Interviewer: How does a small helical binder cover a stretch of leucine, methionine and alanine while satisfying the charged residues around it? That is the problem at this site on an HTH tetR-type domain-containing protein.

The target: MTLLRSDAALRRDQILDAADAVFSERGITAPLDLVVTRAGVGRATLYRNFPDRAALVEALFERAIGVLESAAPAHDLFGLVEQVGLALVASPALADYWRALEPGHPAATGARERLAKLFRAPLAASQAREECRADLRPADLVLVAGMLGAALRGATPAKRRNLVRRALELLQDGLGPPRRGR

The starting minibinder: SDSDMSEEDKKDLREFIKSMIKILEKEAKENGSKIAAALAVNLKAILKIGFDPKDNDKYAKLFDKAMQ

Structure prediction before any mutation:
Amino acid sequence: MTLLRSDAALRRDQILDAADAVFSERGITAPLDLVVTRAGVGRATLYRNFPDRAALVEALFERAIGVLESAAPAHDLFGLVEQVGLALVASPALADYWRALEPGHPAATGARERLAKLFRAPLAASQAREECRADLRPADLVLVAGMLGAALRGATPAKRRNLVRRALELLQDGLGPPRRGR
Amino acid sequence: SDSDMSEEDKKDLREFIKSMIKILEKEAKENGSKIAAALAVNLKAILKIGFDPKDNDKYAKLFDKAMQ
């Protein structure tokens, strides 16, 4: 067992899991003492890992992006767009953070750039295979994925996931290769 | 949309489409996104005509026209 590294990594993940739960239940402005209590760590341990609320919320987003990056090779472009939308629907905390992003805010700029970066290589590959419009940009995929993540209408998680899938099907017809010469 | 969707699911999808149109129109207006404008045109057509697989080619042509 690699106790020293494993313990620090486990504590960081414990805090992030607690933060996701607390923020999803109460909103991203919830008192950080609730995260301390939920994670079962000391206050000093939380602040050593995450100096402030912004750092904690950004780390949640970073962890989610890491998971999506690891999953990206298993998906084509539109499959990855779907996965980003599903991740946002599955975490009210992430969805609230995404919707609260403002142009010009440091956190907003970083988050949008990270999502655009996630799409950059898959988009280029899709365009090289002529599987989508040549004039698409990473920012267009960020827009579509974020829009899918706003699927809050369904009463159950399964219904919200179905809305994401159905909506992407409707959007995908326009984002595929142009249908010239038809 | 899927022909097997319940009436409640169809209503939820139509409401979601309306919200997407608002987001897309805002993006097109504020940032000049031609993609957003074209997507909004397509989604509006789907709301007006209804979703039918026979109309997929029509929606694709409307998108291409909106893109120039």
């Amino acid at each position: 067992m690699t106790l020293l590294r494993s313990d620090a990594a486990l504590r960081r993940d414990q805090i992030l899991d607690a933060a996701d739960a607390v923020f999803s239940e109460r909103g991203i402005t919830a008192p950080l003492d609730l995260v301390v209590t939920r994670a079962g760590v000391g206050r000093a341990t939380l602040y050593r890992n995450f100096p402030d609320r912004a750092a904690l919320v950004e780390a949640l987003f970073e962890r989610a992006i890491g998971v999506l990056e690891s999953a990206a090779p298993a998906h084509d472009l539109f499959g990855l767009v779907e996965q980003v939308g599903l991740a946002l629907v599955a975490s009210p905390a992430l969805a609230d953070y995404w919707r609260a992003l403002e142009p010009g805010h440091p956190a907003a700029t970083g988050a949008r750039e990270r999502l655009a970066k996630l799409f950059r290589a898959p988009l280029a590959a899709s365009q090289a295979r002529e599987e989508c419009r040549a004039d698409l940009r990473p920012a267009d995929l960020v827009l579509v994925a974020g829009m899918l993540g706003a699927a809050l209408r369904g009463a159950t998680p399964a219904k919200r996931r179905n809305l994401v899938r159905r909506a992407l099907e409707l959007l995908q017809d326009g984002l595929g290769p142009p249908r010239r010469g038809r | 949309s899927d022909s097997d969707m319940s009436e409640e699911d169809k209503k939820d999808l139509r409401e979601f489409i309306k919200s997407m149109i608002k987001i897309l129109e805002k993006e097109a207006k504020e940032n000049g996104s031609k993609i957003a404008a074209a997507l909004a045109v397509n989604l509006k057509a789907i709301l007006k005509i209804g979703f039918d697989p026979k109309d997929n080619d029509k929606y694709a042509k409307l998108f291409d026209k909106a893109m120039q």

Designer: Every structure and outcome here is a computed prediction, and none is an experimental result. Residues numbered above 100 are the target's, and the rest are the binder's. The binder's first helix lies along M147, A150 and L163, its second meets L170, L171 and L175, and its third reaches R133 and R179.

Interviewer: What does F63M+M67I do to the starting design?

Designer: The score hardly moves, so the start remains the incumbent. In the third helix, M63 rests on D173 where the phenylalanine lay against R133 and G174, and position 67 loses a marginal contact. Salt bridges to R133 and R179 disappear, perhaps offset by new packing from the second helix.

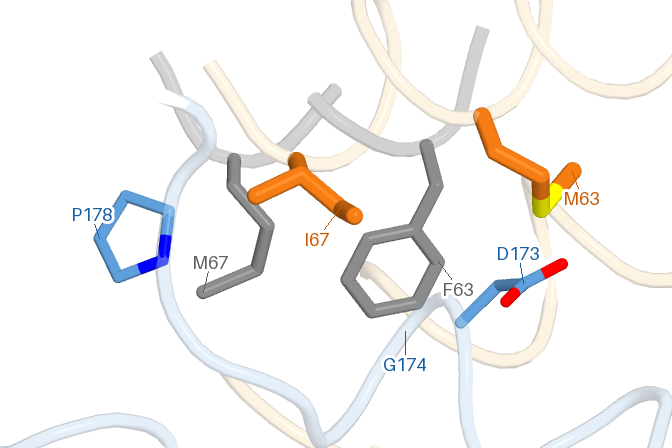
F63M+M67I near target D173, G174 and P178, with the old binder laid onto the new pose, old side chains gray, new ones orange and target residues blue. Throughout, dashed lines are the polar contacts of just the one model drawn; the text follows the consensus of the predictions, so the two can differ.

Interviewer: And L13Y+I23V?

Designer: It is predicted to bind far worse. Both first-helix positions keep their partners, L163 and R166 for Y13 and M147 for V23, and the tyrosine adds a hydrogen bond to R166. However, binder E8, D12 and I17 lose contacts, so the bulkier ring may be unsettling the helix.

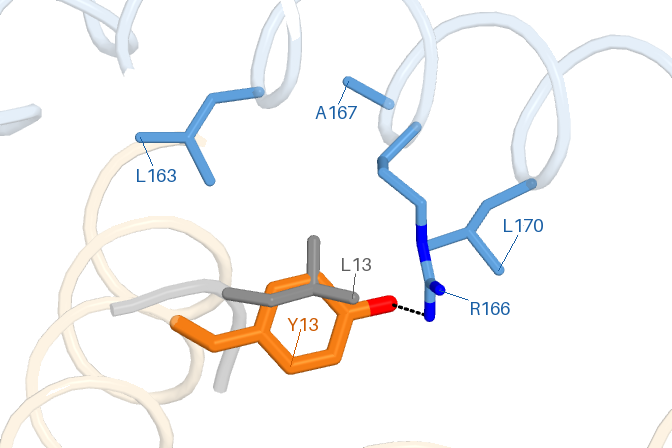
L13Y beside target L163, R166, A167 and L170.

Interviewer: How does I35Q+F51R compare?

Designer: It is inferior by the score. Q35, in the second helix, keeps the isoleucine's contacts with L136 and D140 and hydrogen-bonds to the D135 backbone. Loop position 51 has no lasting target contact either way. Salt bridges to R166 and R179 are lost, and a polar amide may be a poorer neighbor for L136.

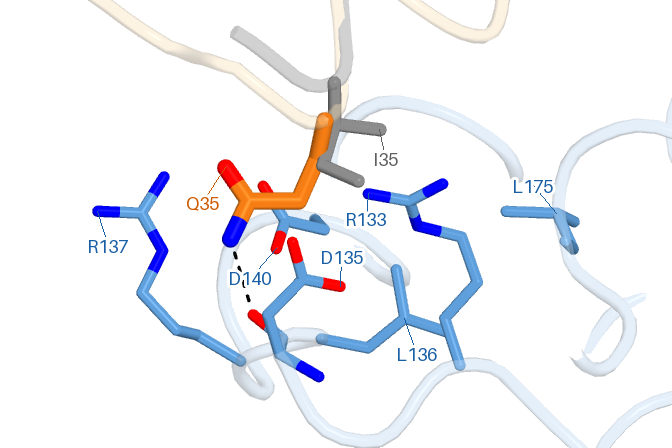
I35Q among target D135, L136 and D140.

Interviewer: What about F16H+F51Y?

Designer: The score puts it level with the incumbent, which stays. F16, in the first helix, spans L148, A150, A151, L163 and A167. Histidine touches only L148, A151 and L152, but hydrogen-bonds to the L148 backbone. Y51 reaches L170 and hydrogen-bonds to D173, so gains may balance losses.

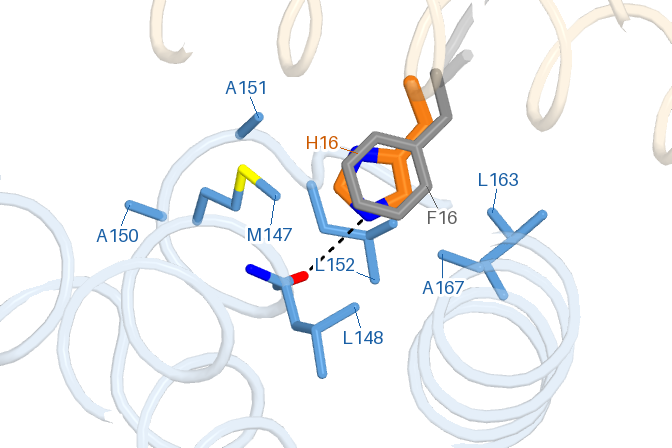
F16H with target L148, A151, L152 and L163.

Interviewer: Where does L43V+K61I land?

Designer: Predicted binding is worse. L43 extends from the second helix onto L171, which the shorter valine only grazes, and binder L39 loses L171 too. Position 61 is peripheral before and after, so thinner hydrophobic packing is the likelier cause.

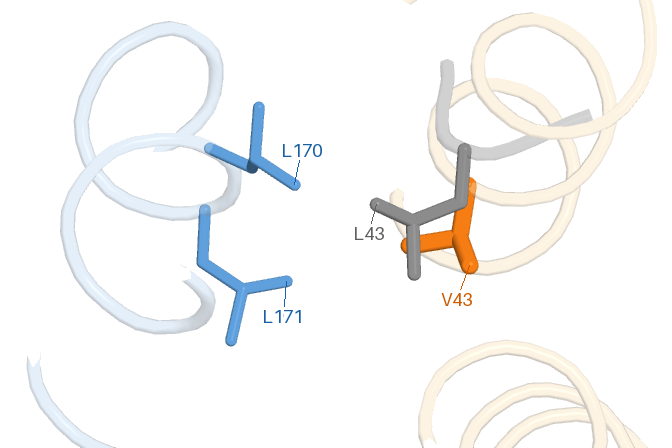
L43V opposite target L170 and L171.

Interviewer: Suppose the design is L13P+I35A+L43V+K61L.

Designer: That is far inferior by the score, and its placement on the target is too uncertain to read contacts from. The replacements alter side chains that covered L163, L136 and L171, and proline interrupts a helix's backbone hydrogen bonding. Any of these could contribute.

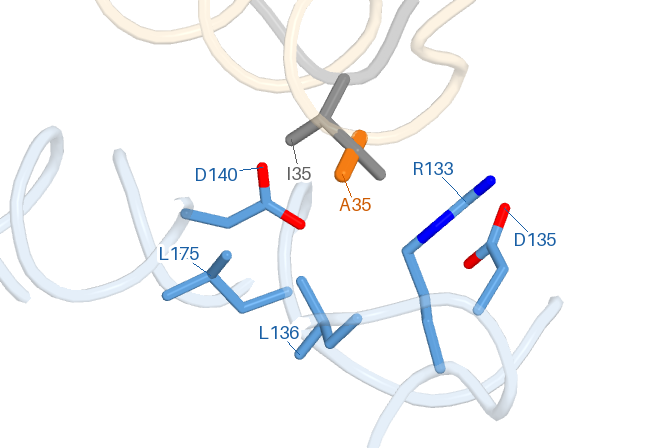
I35A near target R133, L136, D140 and L175.

Interviewer: What comes of F16Y+I17T+M20N+A36S?

Designer: It is expected to bind much worse, with no reliable bound arrangement. All four replacements add polarity, three on the first-helix face that covered M147, L163, A167 and L170. Burying polar groups without partners is costly, which may explain the result.

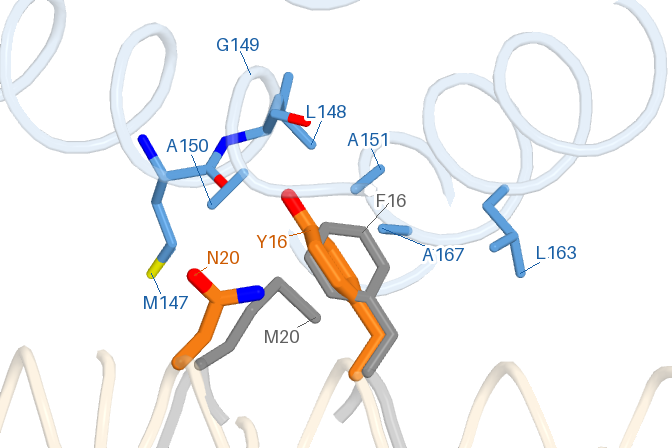
F16Y+M20N near target M147, A150, L163 and A167, with the variant laid onto the earlier design's pose.

Interviewer: How does N42Y+N56R fare?

Designer: It is predicted to bind better and becomes the incumbent. Both asparagines only brushed the target. From the second helix, Y42 now lies against L170 and G174 and hydrogen-bonds to their backbone. From the third, R56 forms a salt bridge with D173, despite nearby positive charges on R166 and R179. The longer side chains seem to reach unused partners, though their contributions cannot be separated.

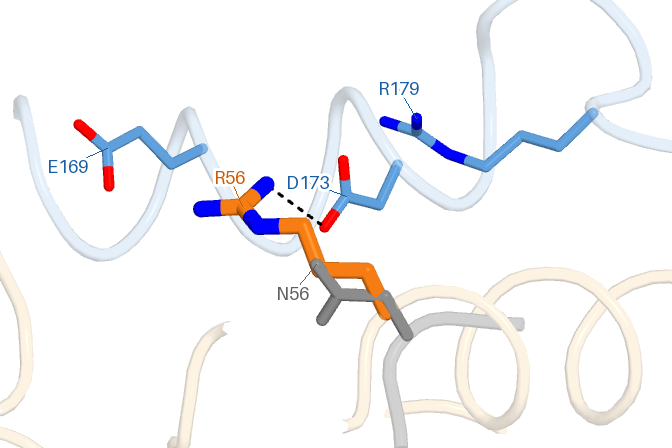
N56R with target E169, D173 and R179.

Interviewer: With those carried forward, what does L24A+F63A do?

Designer: Predicted binding is about the same, and the incumbent stands. A24, in the first helix, keeps M147 but lets go of L143. A63 keeps G174 but gives up R133 and L175. Binder D64 gains a hydrogen bond to the R179 backbone. Neither large side chain appears essential here.

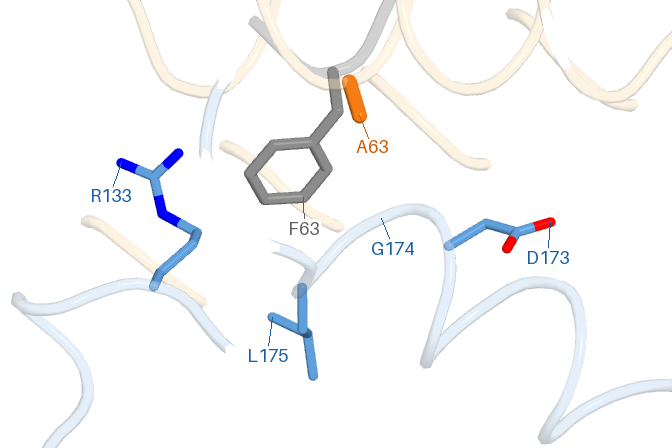
F63A facing target R133, G174 and L175.

Interviewer: And F16L+L24Y+F51Y+F63E?

Designer: By the score it is greatly inferior. L16 loses L148 and A167, Y24 extends to L171, and Y51 stays on L170. E63 forms a salt bridge with R133 but leaves L175. Binder M20 and L43 lose A167 and L171, and Y42 loses a hydrogen bond. The tyrosine at 24 might crowd the hydrophobic center, but this design cannot isolate that.

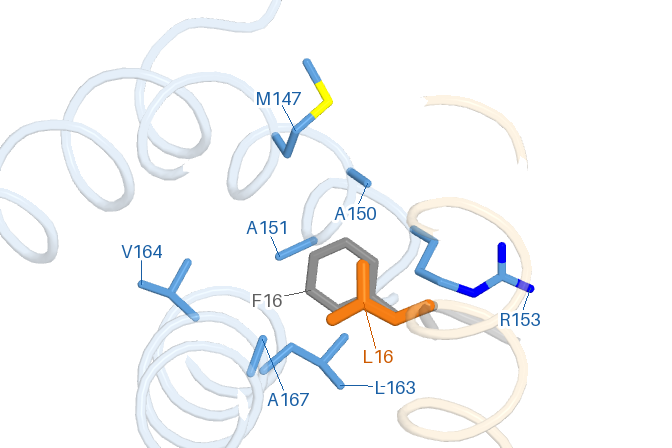
F16L near target A150, A151, L163 and A167.

Interviewer: What is the outcome for M5Y+I46F?

Designer: The prediction is for worse binding. M5, in the opening loop, lay along R166, and tyrosine makes no lasting contact there. F46 stays on L170 from the second helix, but binder F51 loses that same leucine, as though the new ring displaces it.

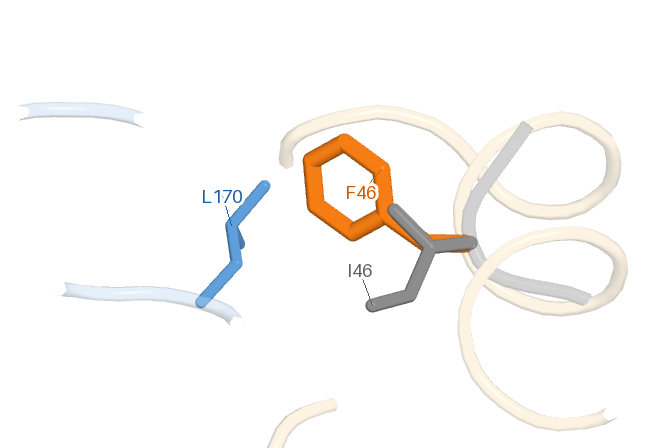
I46F against target L170.

Interviewer: How about D9A+I17K?

Designer: This pair is far inferior by the score. Alanine removes the first helix's salt bridge from D9 to K159. K17 touches L170 more than the isoleucine did, but brings a charge to a hydrophobic surface. Either could hurt, and binder M5, L13 and Y42 also lose interactions.

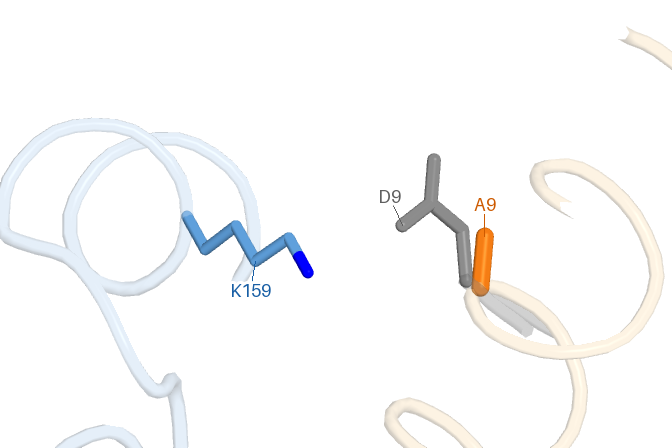
D9A opposite target K159.

Interviewer: What happens with D12M+F16L+E27T+D64Q?

Designer: The score is essentially unchanged, so nothing is adopted. M12 trades a salt bridge to K159 for packing on R153 and keeps L163. T27 stays on L143, while Q64 gives up the salt bridge to R133. L16 again covers A150, A151 and L163, which suggests that it does not alone explain the earlier large drop.

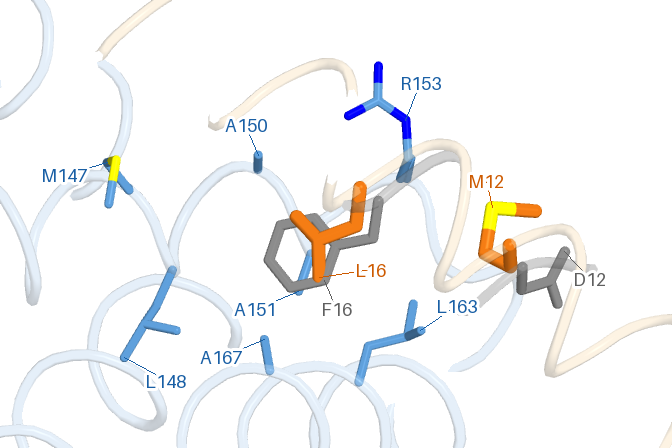
F16L+D12M with target A150, A151, R153 and L163.

Interviewer: And E8K+D9G+L39F+M67P?

Designer: Predicted binding is far worse, and no dependable pose emerges. The replacements remove two acids that paired with K159, turning one into a like charge. Glycine and proline can weaken helices, and F39 adds bulk where leucine met L175. The damage cannot be assigned to any one of them.

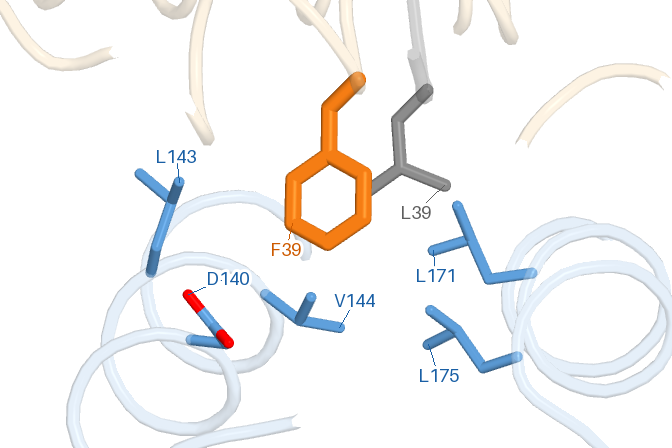
L39F near target L143, V144, L171 and L175.

Interviewer: Where does L43G+F63R stand?

Designer: It is inferior to the incumbent by the score. Glycine has no side chain to cover L171, and binder Y42 loses its backbone hydrogen bonds. R63 leaves R133 and L175 and hydrogen-bonds to the backbone of D173, G176 and P177, apparently without making up for the losses.

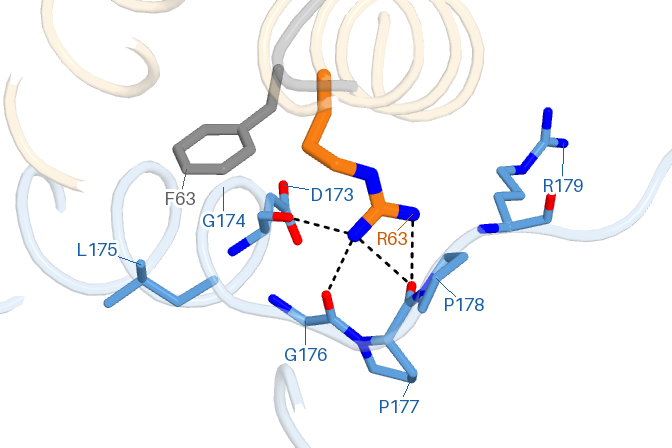
F63R beside target D173, G174, G176 and P177.

Interviewer: What does F16N+L43Y give?

Designer: A design predicted to bind much worse. N16 abandons the phenylalanine's hydrophobic partners for L152 and a hydrogen bond to the R153 backbone. Y43 keeps L171 and hydrogen-bonds to the A167 backbone, but binder L39 loses L175. The new bonds seem poor compensation for disturbed packing.

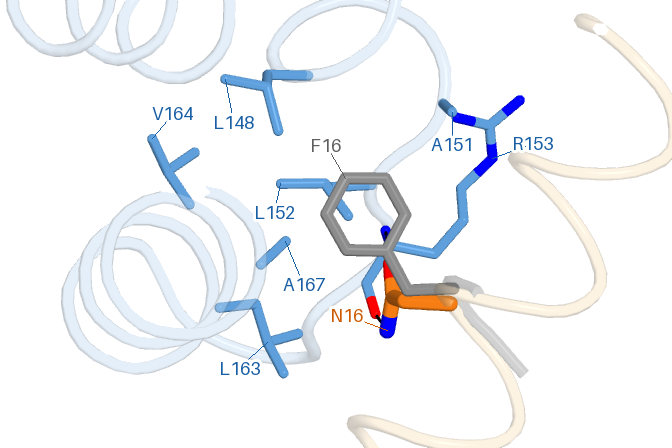
F16N with target A151, L152, R153 and L163.

Interviewer: And I23L+L43A?

Designer: It too is inferior by the score. L23 keeps the isoleucine's contact with M147, but A43 falls short of L171, and binder M20 loses A167. Every design that shortens L43 loses ground, which points to that position, although it is never replaced alone.

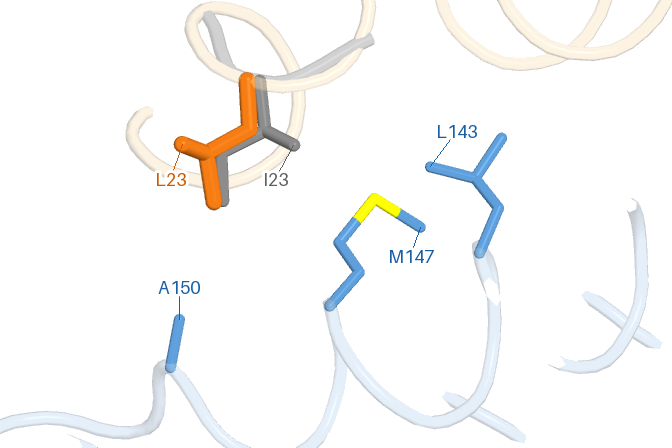
I23L near target L143, M147 and A150.

Interviewer: How does F16V+S19E+I35M+P53K do?

Designer: It is superior by the score and takes over as incumbent. V16 keeps only A150 and L163, while E19, a helical turn away, now lies against A150, which serine did not. M35 retains L136 and D140, and K53, in the third helix, stays off the target as the proline did. Binder I17 gains L170 and M20 gains L171. The first helix may settle more closely with these side chains, but no single replacement can take the credit.

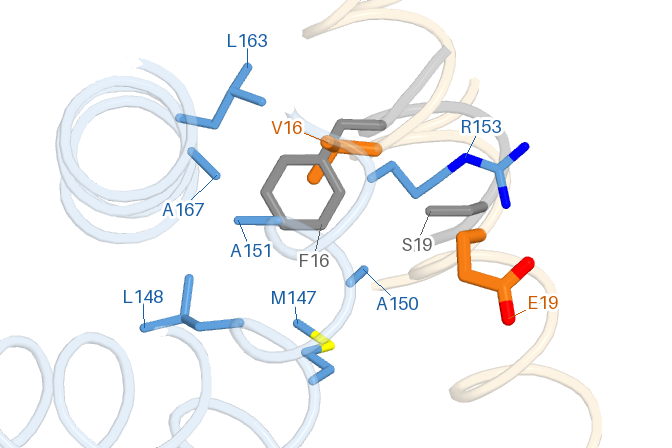
F16V+S19E with target A150, A151, R153 and L163.

Interviewer: Which design is best overall?

Designer: That one, carrying F16V+S19E+I35M+N42Y+P53K+N56R relative to the start. It is predicted to bind better than the starting design, and its interface is modelled with confidence.

Its sequence: SDSDMSEEDKKDLREVIKEMIKILEKEAKENGSKMAAALAVYLKAILKIGFDKKDRDKYAKLFDKAMQ

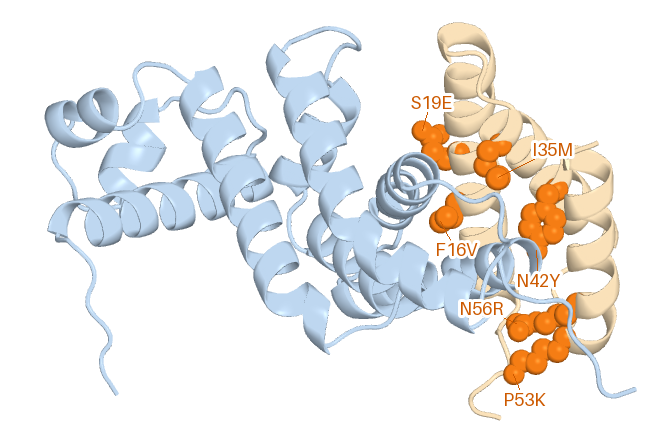
The final complex, with the target pale blue, the binder pale orange and side chains that differ from the start as orange spheres.

Interviewer: So what does this target want from a binder?

Designer: The predictions favor a continuous, mostly aliphatic center. Binder L13, I17, M20, I23 and L24 cover the target's L163, A167, L170, M147 and L143, while L39, L43 and I46 meet L175, L171 and L170. Leucine looks best suited to 13 and 43, and isoleucine or methionine to 35. Positions 16 and 63 can do without an aromatic ring, depending on the accompanying replacements.

Around that center, they favor an acid at 9 for K159, tyrosine at 42 for the backbone of L170 and G174, and arginine at 56 for D173. They weigh against shortening L43, putting polar side chains at 17 and 20, adding bulky rings at tightly packed positions, and introducing proline or glycine into the helices. These lessons come from combined replacements, but they repeatedly suggest that a new hydrogen bond helps little when the surrounding hydrophobic packing suffers.